# Fitting a minibinder to a MerR-family regulator

How can a small protein cover exposed tyrosines and leucines while also accommodating the arginines and lysines around them? Rings and aliphatic side chains suit close nonpolar packing, whereas charged groups need water or a polar partner. That was the problem posed by this site on a MerR-family DNA-binding transcriptional regulator from Bacillota, and the starting point was a minibinder of 63 residues. All the structures and binding effects here were predicted by computation, and none was measured.

Target sequence: MSYSIKEVSQKFNISSYTLRYYEKEGLLPPIQRTANGTRQYSDVDLEWLQLICCMRATGMSIAYIKDYVELCRLGENTIPQRRQIILRQKEIIENHIKEYKDLLKLVNKKLKYYDNIMDSGQNILNPQK

Starting binder: SAEALIERYLRRFDQLVDEVRAALAGDPGDDDDGGDPEAQIRAVAFDPLGPVGQVAILLYRIP

The two are predicted to dock like this:
């Protein structure tokens, strides 16, 4: 079965610009075109997209997803290399936890700013942006 | 620090915007929504930042 870029965009809730970017970055193989140049996605393309979207949902980078998908295509001999990608993703997530703690400090500073305004008796209806 | 972290993600975002624009250069859209192409390119580039980078940039814009 073939699908237009608009149908795929709606099915996966991702923009057509994102779909074209994924193709250009090599996450997807070159997508088949009609005689008029319009993209035709296959059922196999949608299976790959489903995996890509799942991995994006975990916060995996485009580069890591590309490497992982290529390894999956090569078969069971690549399981150790795939494990290494997942291990790297674990380290990235651990670093993100540290980064979120830093951003929380910024949120706390902004809360203190508004607390000071409320304590001074000035009531600013519109933040400075 | 949060300031250093935000600056790093802002630089990464600018780089991603350039990469997306270059990747899509000369690609005629099949089904363009008629929106501003630069806004669409920036939306695509925002996603690869990941959740931390997205939050960092959004917090930068709060006064």
């Amino acid at each position: 079965m073939s699908y237009s870029i608009k149908e795929v965009s709606q099915k996966f809730n991702i923009s057509s610009y994102t779909l074209r970017y994924y193709e250009k970055e090599g996450l997807l193989p070159p997508i088949q075109r009609t005689a008029n140049g319009t993209r035709q996605y296959s059922d196999v393309d949608l299976e790959w997209l489903q995996l890509i979207c799942c991995m994006r949902a975990t916060g995996m980078s485009i580069a890591y997803i590309k490497d992982y998908v290529e390894l999956c295509r090569l078969g069971e001999n690549t399981i150790p290399q795939r494990r290494q990608i997942i291990l790297r993703q674990k380290e990235i997530i651990e670093n993100h936890i540290k980064e979120y703690k830093d951003l929380l400090k910024l949120v706390n500073k902004k809360l203190k700013y508004y607390d000071n305004i409320m304590d001074s008796g000035q009531n600013i209806l519109n933040p400075q942006k | 620090s949060a300031e250093a972290l935000i600056e790093r993600y802002l630089r990464r975002f600018d780089q991603l915007v350039d990469e997306v624009r270059a990747a899509l250069a000369g690609d005629p859209g099949d089904d363009d929504d008629g929106g501003d192409p630069e806004a669409q390119i920036r939306a695509v580039a925002f996603d690869p930042l990941g959740p931390v980078g997205q939050v960092a940039i959004l917090l930068y814009r709060i006064p």

In the starting model, the binder spanned two target patches. At one, binder V20, A23 and L24 from the first helix and Q40, I41 and V44 from the second gathered around target Y17 and Y21, while an acidic loop reached target R20 and R39. At the other, binder L5, V52, V55, A56 and L59 lay along the target helix carrying H96, Y100, L103 and V107. Binder D47 also paired with target R56. A script chose the edits, and each candidate was compared with the working design, meaning the best one so far.

## D33E

The first candidate carried D33E in the acidic loop, and the modelled interface held about level. Aspartate had only grazed target S16. Glutamate, longer by a methylene, lay against target I5, S16 and R20, with a hydrogen bond to the serine and a salt bridge to the arginine. Those contacts brought no clear benefit, perhaps because exposed polar pairs compete with water. The working design kept D33.

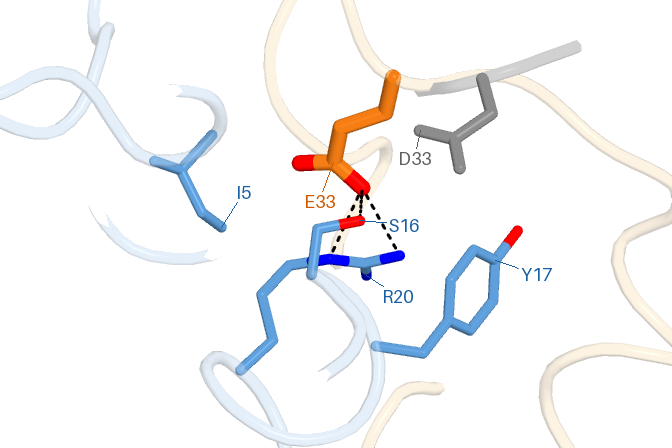
D33E near target I5, S16, Y17 and R20, with the old binder laid onto the new pose, the old side chain in gray, the new one in orange and target residues in blue. Here and below, any dashes link polar atoms that lie close in one sampled model; only those that persist from model to model count as bonds in the text.

## V20L

With V20L in the first helix, the modelled interface deteriorated. Valine had rested against target Y21, while the leucine candidate could not be placed on the target with confidence. Both side chains are nonpolar, so the trouble may have been shape, with leucine reaching too far for the space beside the ring. Valine stayed.

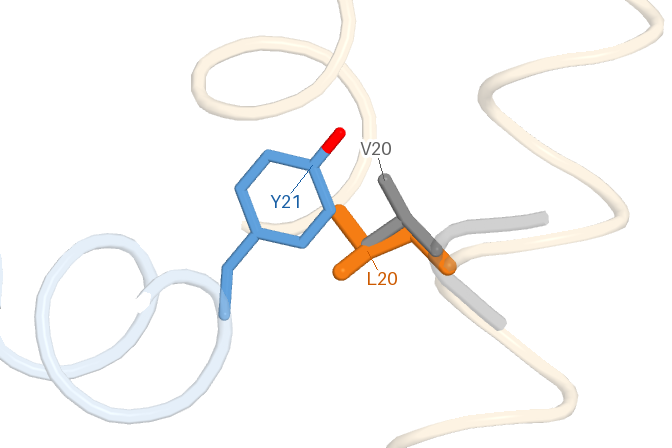
The binder's V20L edit beside target Y21.

## E19I

One position earlier came E19I, and the modelled interface deteriorated sharply. The glutamate had made no lasting contact with the target, and the candidate yielded no reliable pose, so contacts did not explain the result. Exchanging a charged, helix-friendly residue for a beta-branched hydrophobic one may have disturbed the binder's own structure. The edit was dropped.

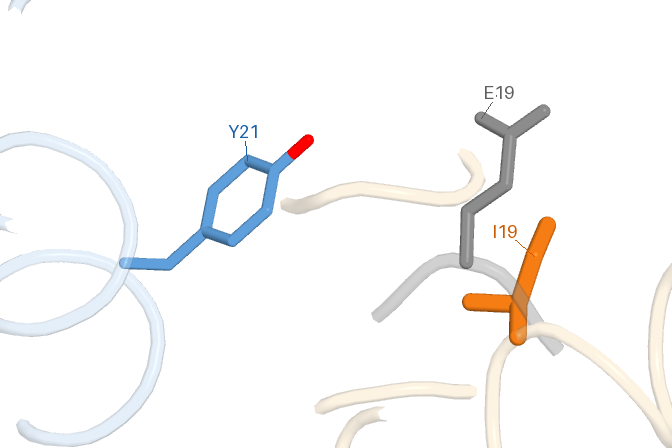
The binder's E19I edit, shown with target Y21.

## Q40I

Q40I, in the second helix, left the modelled interface much as it was. Isoleucine lay against target Y17, as glutamine had. Elsewhere, binder D47 gained a hydrogen bond to target Y22, while binder L24 and I41 lost their packing against target Y17. These shifts may have offset each other, and glutamine was retained.

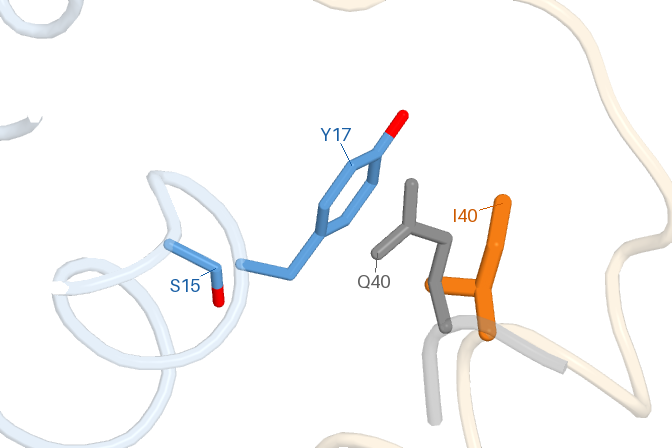
The binder's Q40I edit with target S15 and Y17.

## G26D

The next candidate brought G26D into the acidic loop, with little effect on the modelled interface. Neither glycine nor aspartate engaged the target consistently. An extra negative charge might seem suited to a site with so many basic residues, but this one found no steady partner and was not carried forward.

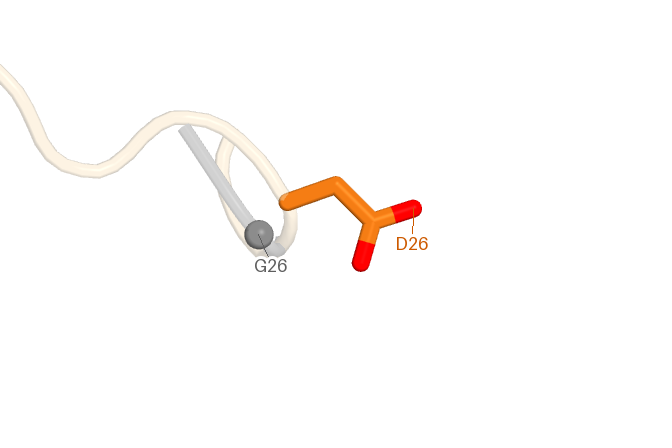
The binder's G26D edit, with no target residue near enough to draw.

## I57L

After I57L in the third helix, the modelled interface was essentially unchanged. Although neighboring binder A56 touched target L103, neither isomer at position 57 held a contact with the target. Moving the branch point presumably mattered little there, and isoleucine remained.

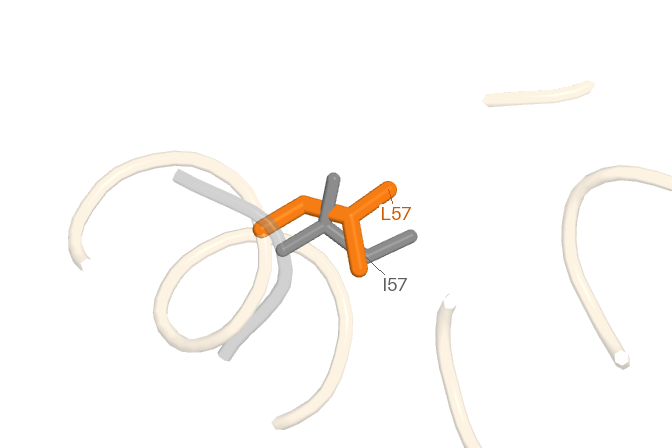
The binder's I57L edit, with no target residue within drawing range.

## V44K

The modelled interface deteriorated when V44K was made in the second helix. Valine had nestled among target Y17, T18 and Y21, and with lysine no dependable pose emerged. A plausible reading is that this nook suited a compact nonpolar group, whereas a long, charged side chain would have been crowded and partly deprived of water. The working design kept valine.

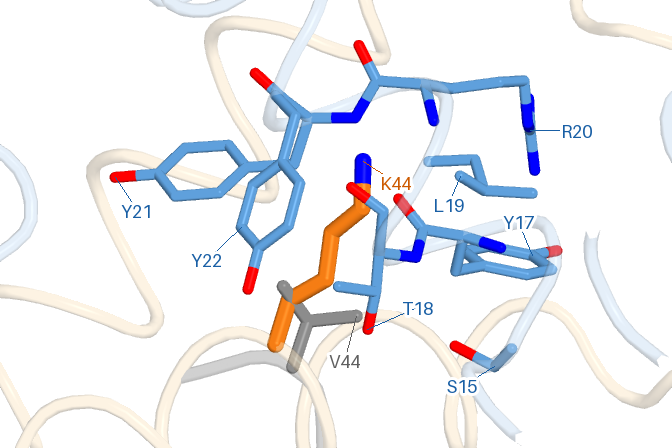
V44K laid onto the earlier design's pose, among target residues including Y17, T18, Y21 and Y22.

## G35P

G35P, back in the acidic loop, made no appreciable difference to the modelled interface. Neither residue had a persistent target contact. Proline restricts the backbone far more than glycine, so the loop apparently tolerated stiffening at this point without profiting from it. Glycine stayed.

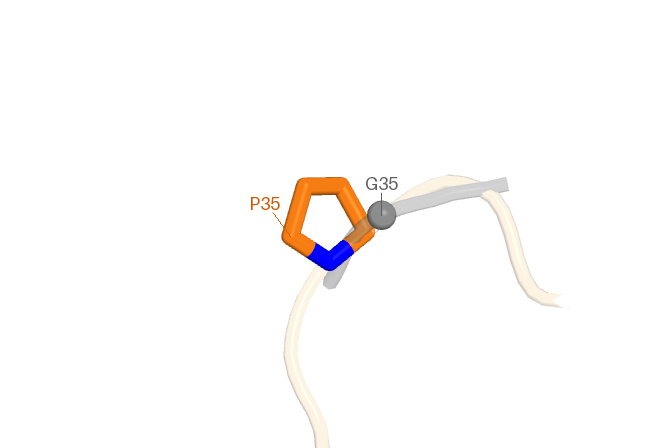
The binder's G35P edit, too far from the target for any of its residues to appear.

## G29Q

With G29Q in the same loop, the modelled interface stayed roughly even. Glycine had just brushed target R20, and glutamine formed a hydrogen bond to target Y17. Meanwhile, the backbone hydrogen bond between binder D27 and target R20 disappeared. One polar interaction seems to have been traded for another, and the edit was left behind.

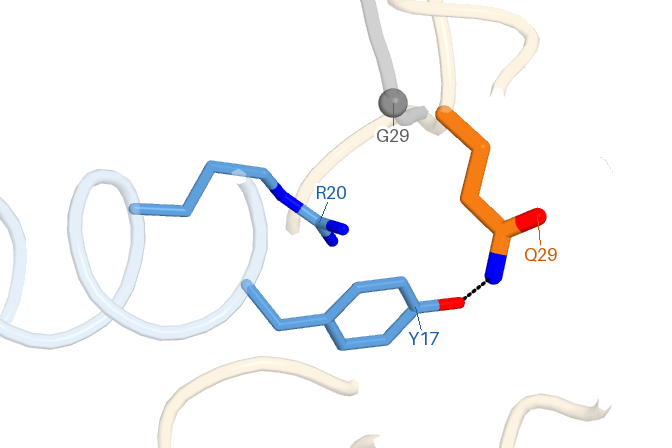
The binder's G29Q edit near target Y17 and R20.

## V44N

The next candidate carried V44N, and the modelled interface deteriorated. Where valine had fitted against target Y17, T18 and Y21, asparagine left the binder without a trustworthy pose. Asparagine is neutral and close to valine in size, so length and charge alone could not explain both this result and the lysine one. Loss of nonpolar packing was the likelier common cause. Valine again remained.

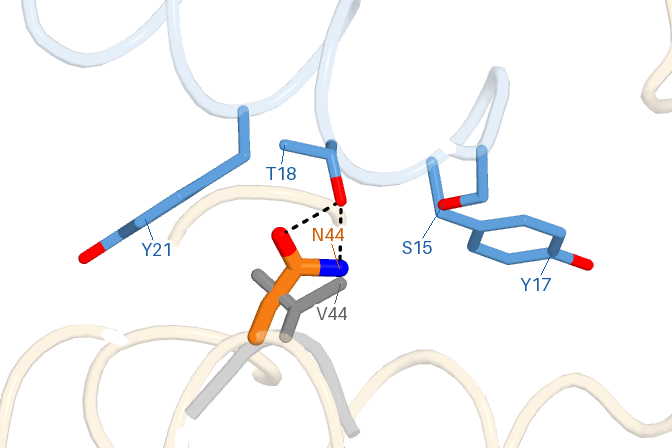
The binder's V44N edit among target S15, Y17, T18 and Y21.

## V52P

V52P, near the start of the third helix, left the modelled interface about where it stood. Valine had touched target H96, E99 and Y100, and proline kept the histidine and tyrosine while losing the glutamate. Proline is often tolerated in a helix's first turn, and its ring probably supplied enough nonpolar surface to stand in. The working design retained V52.

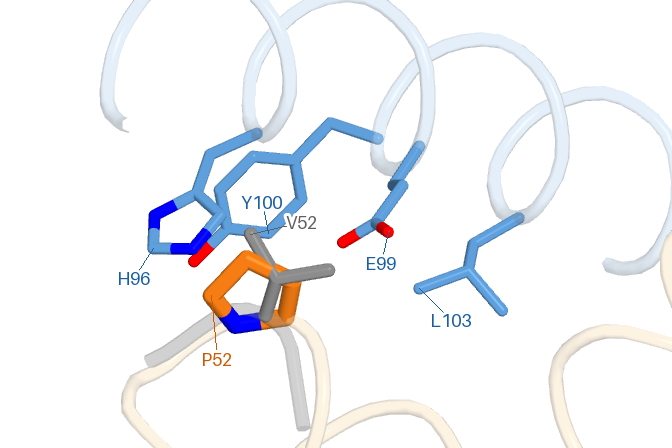
The binder's V52P edit with target H96, E99, Y100 and L103.

## P48A

With P48A, at the end of the second helix, the modelled interface improved greatly. Proline had made only glancing contact with target R56 and I62, whereas alanine formed a backbone hydrogen bond with target R56. Elsewhere, binder D27 lost its backbone hydrogen bond to target R20.

A methyl group cannot form such a bond itself, so the benefit may have come from removing the proline ring and letting the main chain settle beside the arginine. The contact changes alone hardly accounted for so large a gain. This candidate became the working design.

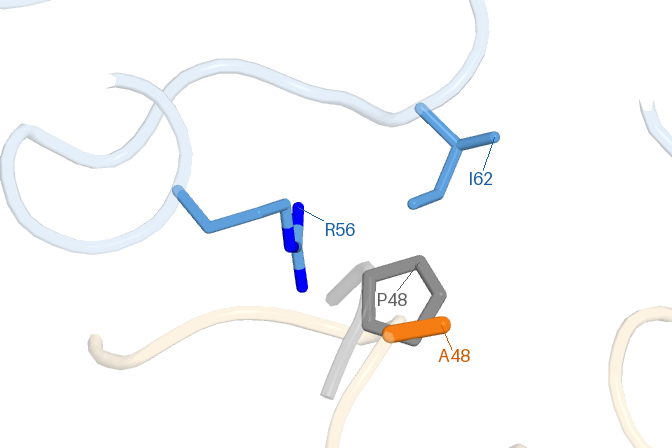
The binder's P48A edit beside target R56 and I62.

## G26D again

G26D was then tried on top of P48A, and the modelled interface held steady. Position 26 still had no regular target partner, before or after the edit. Binder D27 recovered its backbone hydrogen bond to target R20, while binder V55 lost contact with target L103. As before, the added charge offered no evident advantage and was not kept.

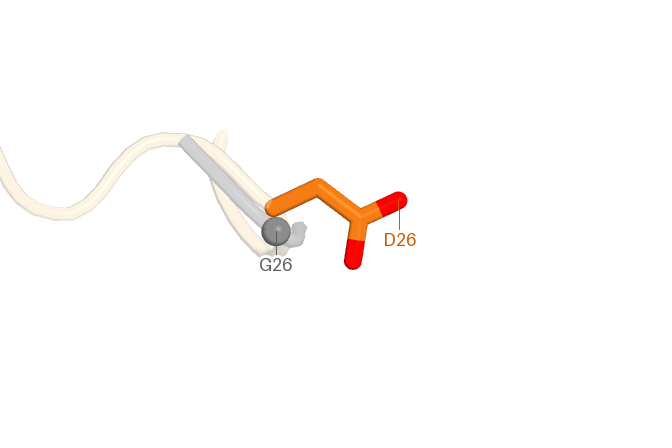
G26D in the binder, with no target residue close enough to show.

## Q40L

Q40L followed in the second helix, and the modelled interface deteriorated. Leucine, like glutamine, leaned on target Y17, and binder D27 regained its backbone hydrogen bond to target R20, so the contacts left the decline unexplained. Isoleucine had been tolerated here, though in an earlier working design, which made it unsafe to blame hydrophobicity alone. Glutamine stayed.

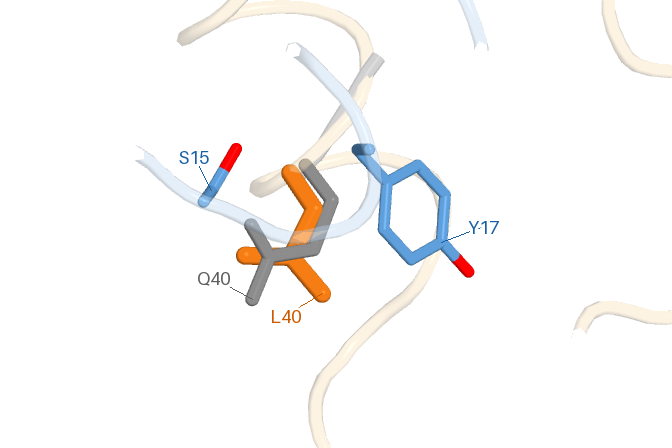
The binder's Q40L edit next to target S15 and Y17.

## A48L

A48L replaced the recently introduced alanine, and the modelled interface fared about the same. Leucine gave up the backbone hydrogen bond to target R56 and instead reached target Y21 and I62. Binder D27 regained its backbone hydrogen bond to target R20, the binder's own I62 settled against target K110, and binder V55 parted from target L103.

Alanine and leucine thus performed similarly through different contacts, which supported the idea that removing proline had mattered more than any particular bond. The working design kept alanine.

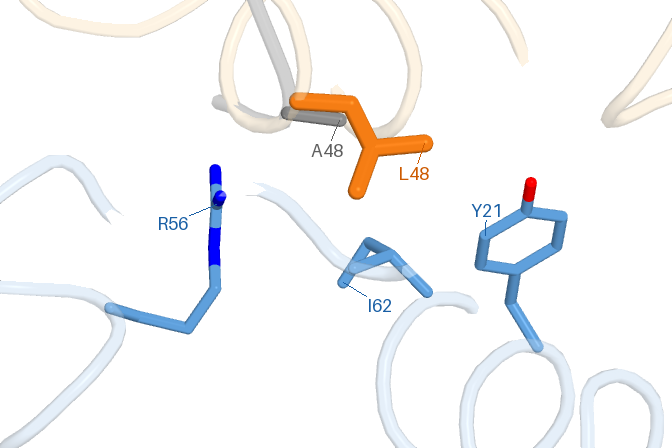
The binder's A48L edit with target Y21, R56 and I62.

## G50P

With G50P, in the short loop before the third helix, the modelled interface improved. Glycine had only skimmed target R56. Proline rested against target H96, and binder V52 gained a backbone hydrogen bond with target Y100. The ring may have both supplied packing surface and steadied the entrance to the helix. This edit was carried forward.

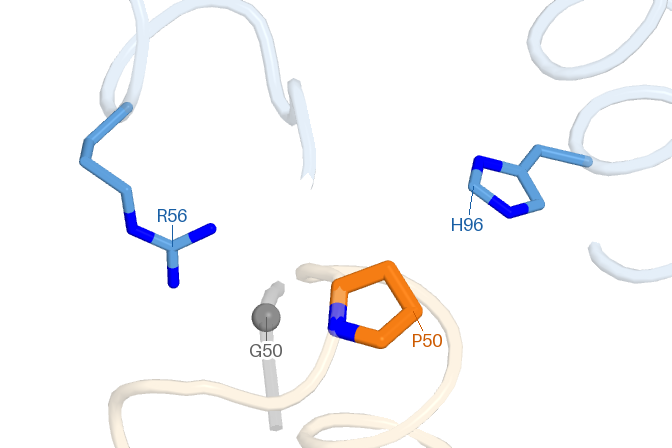
The binder's G50P edit near target R56 and H96.

## The resulting design

The best design overall combined P48A and G50P. Its modelled interface was greatly improved over the start and was predicted with confidence.

Final binder: SAEALIERYLRRFDQLVDEVRAALAGDPGDDDDGGDPEAQIRAVAFDALPPVGQVAILLYRIP

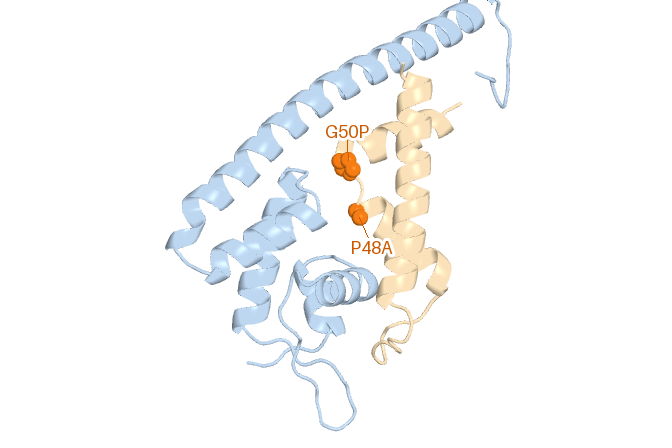
The whole final complex, with the target in pale blue, the binder in pale orange and the side chains changed by P48A and G50P as orange spheres.

## What the predictions favored

Around target Y17 and Y21, the predictions favored nonpolar packing from binder V20, A23, L24, I41 and V44, with Q40 alongside. Along the target helix bearing Y100 and L103, aliphatic binder L5, V52, V55, A56 and L59 carried the packing. Polar partners completed the interface: binder D27, D30 and D33 met the basic patch of target R20 and R39, binder E3 paired with target K109, and binder R8 and Y9 engaged target E99. Most of these positions were never edited, so their preferences were inferred from the model alone.

The edits to avoid, by these predictions, were a larger side chain at binder position 20, a polar or charged one at 44, leucine at 40 and especially isoleucine in place of E19. The edits tried in the acidic loop brought no clear gain, even when they added contacts. What the predictions favored most was a well-placed turn between the second and third helices, near target R56, H96 and Y100, with alanine or leucine replacing proline at binder position 48 and proline replacing glycine at 50.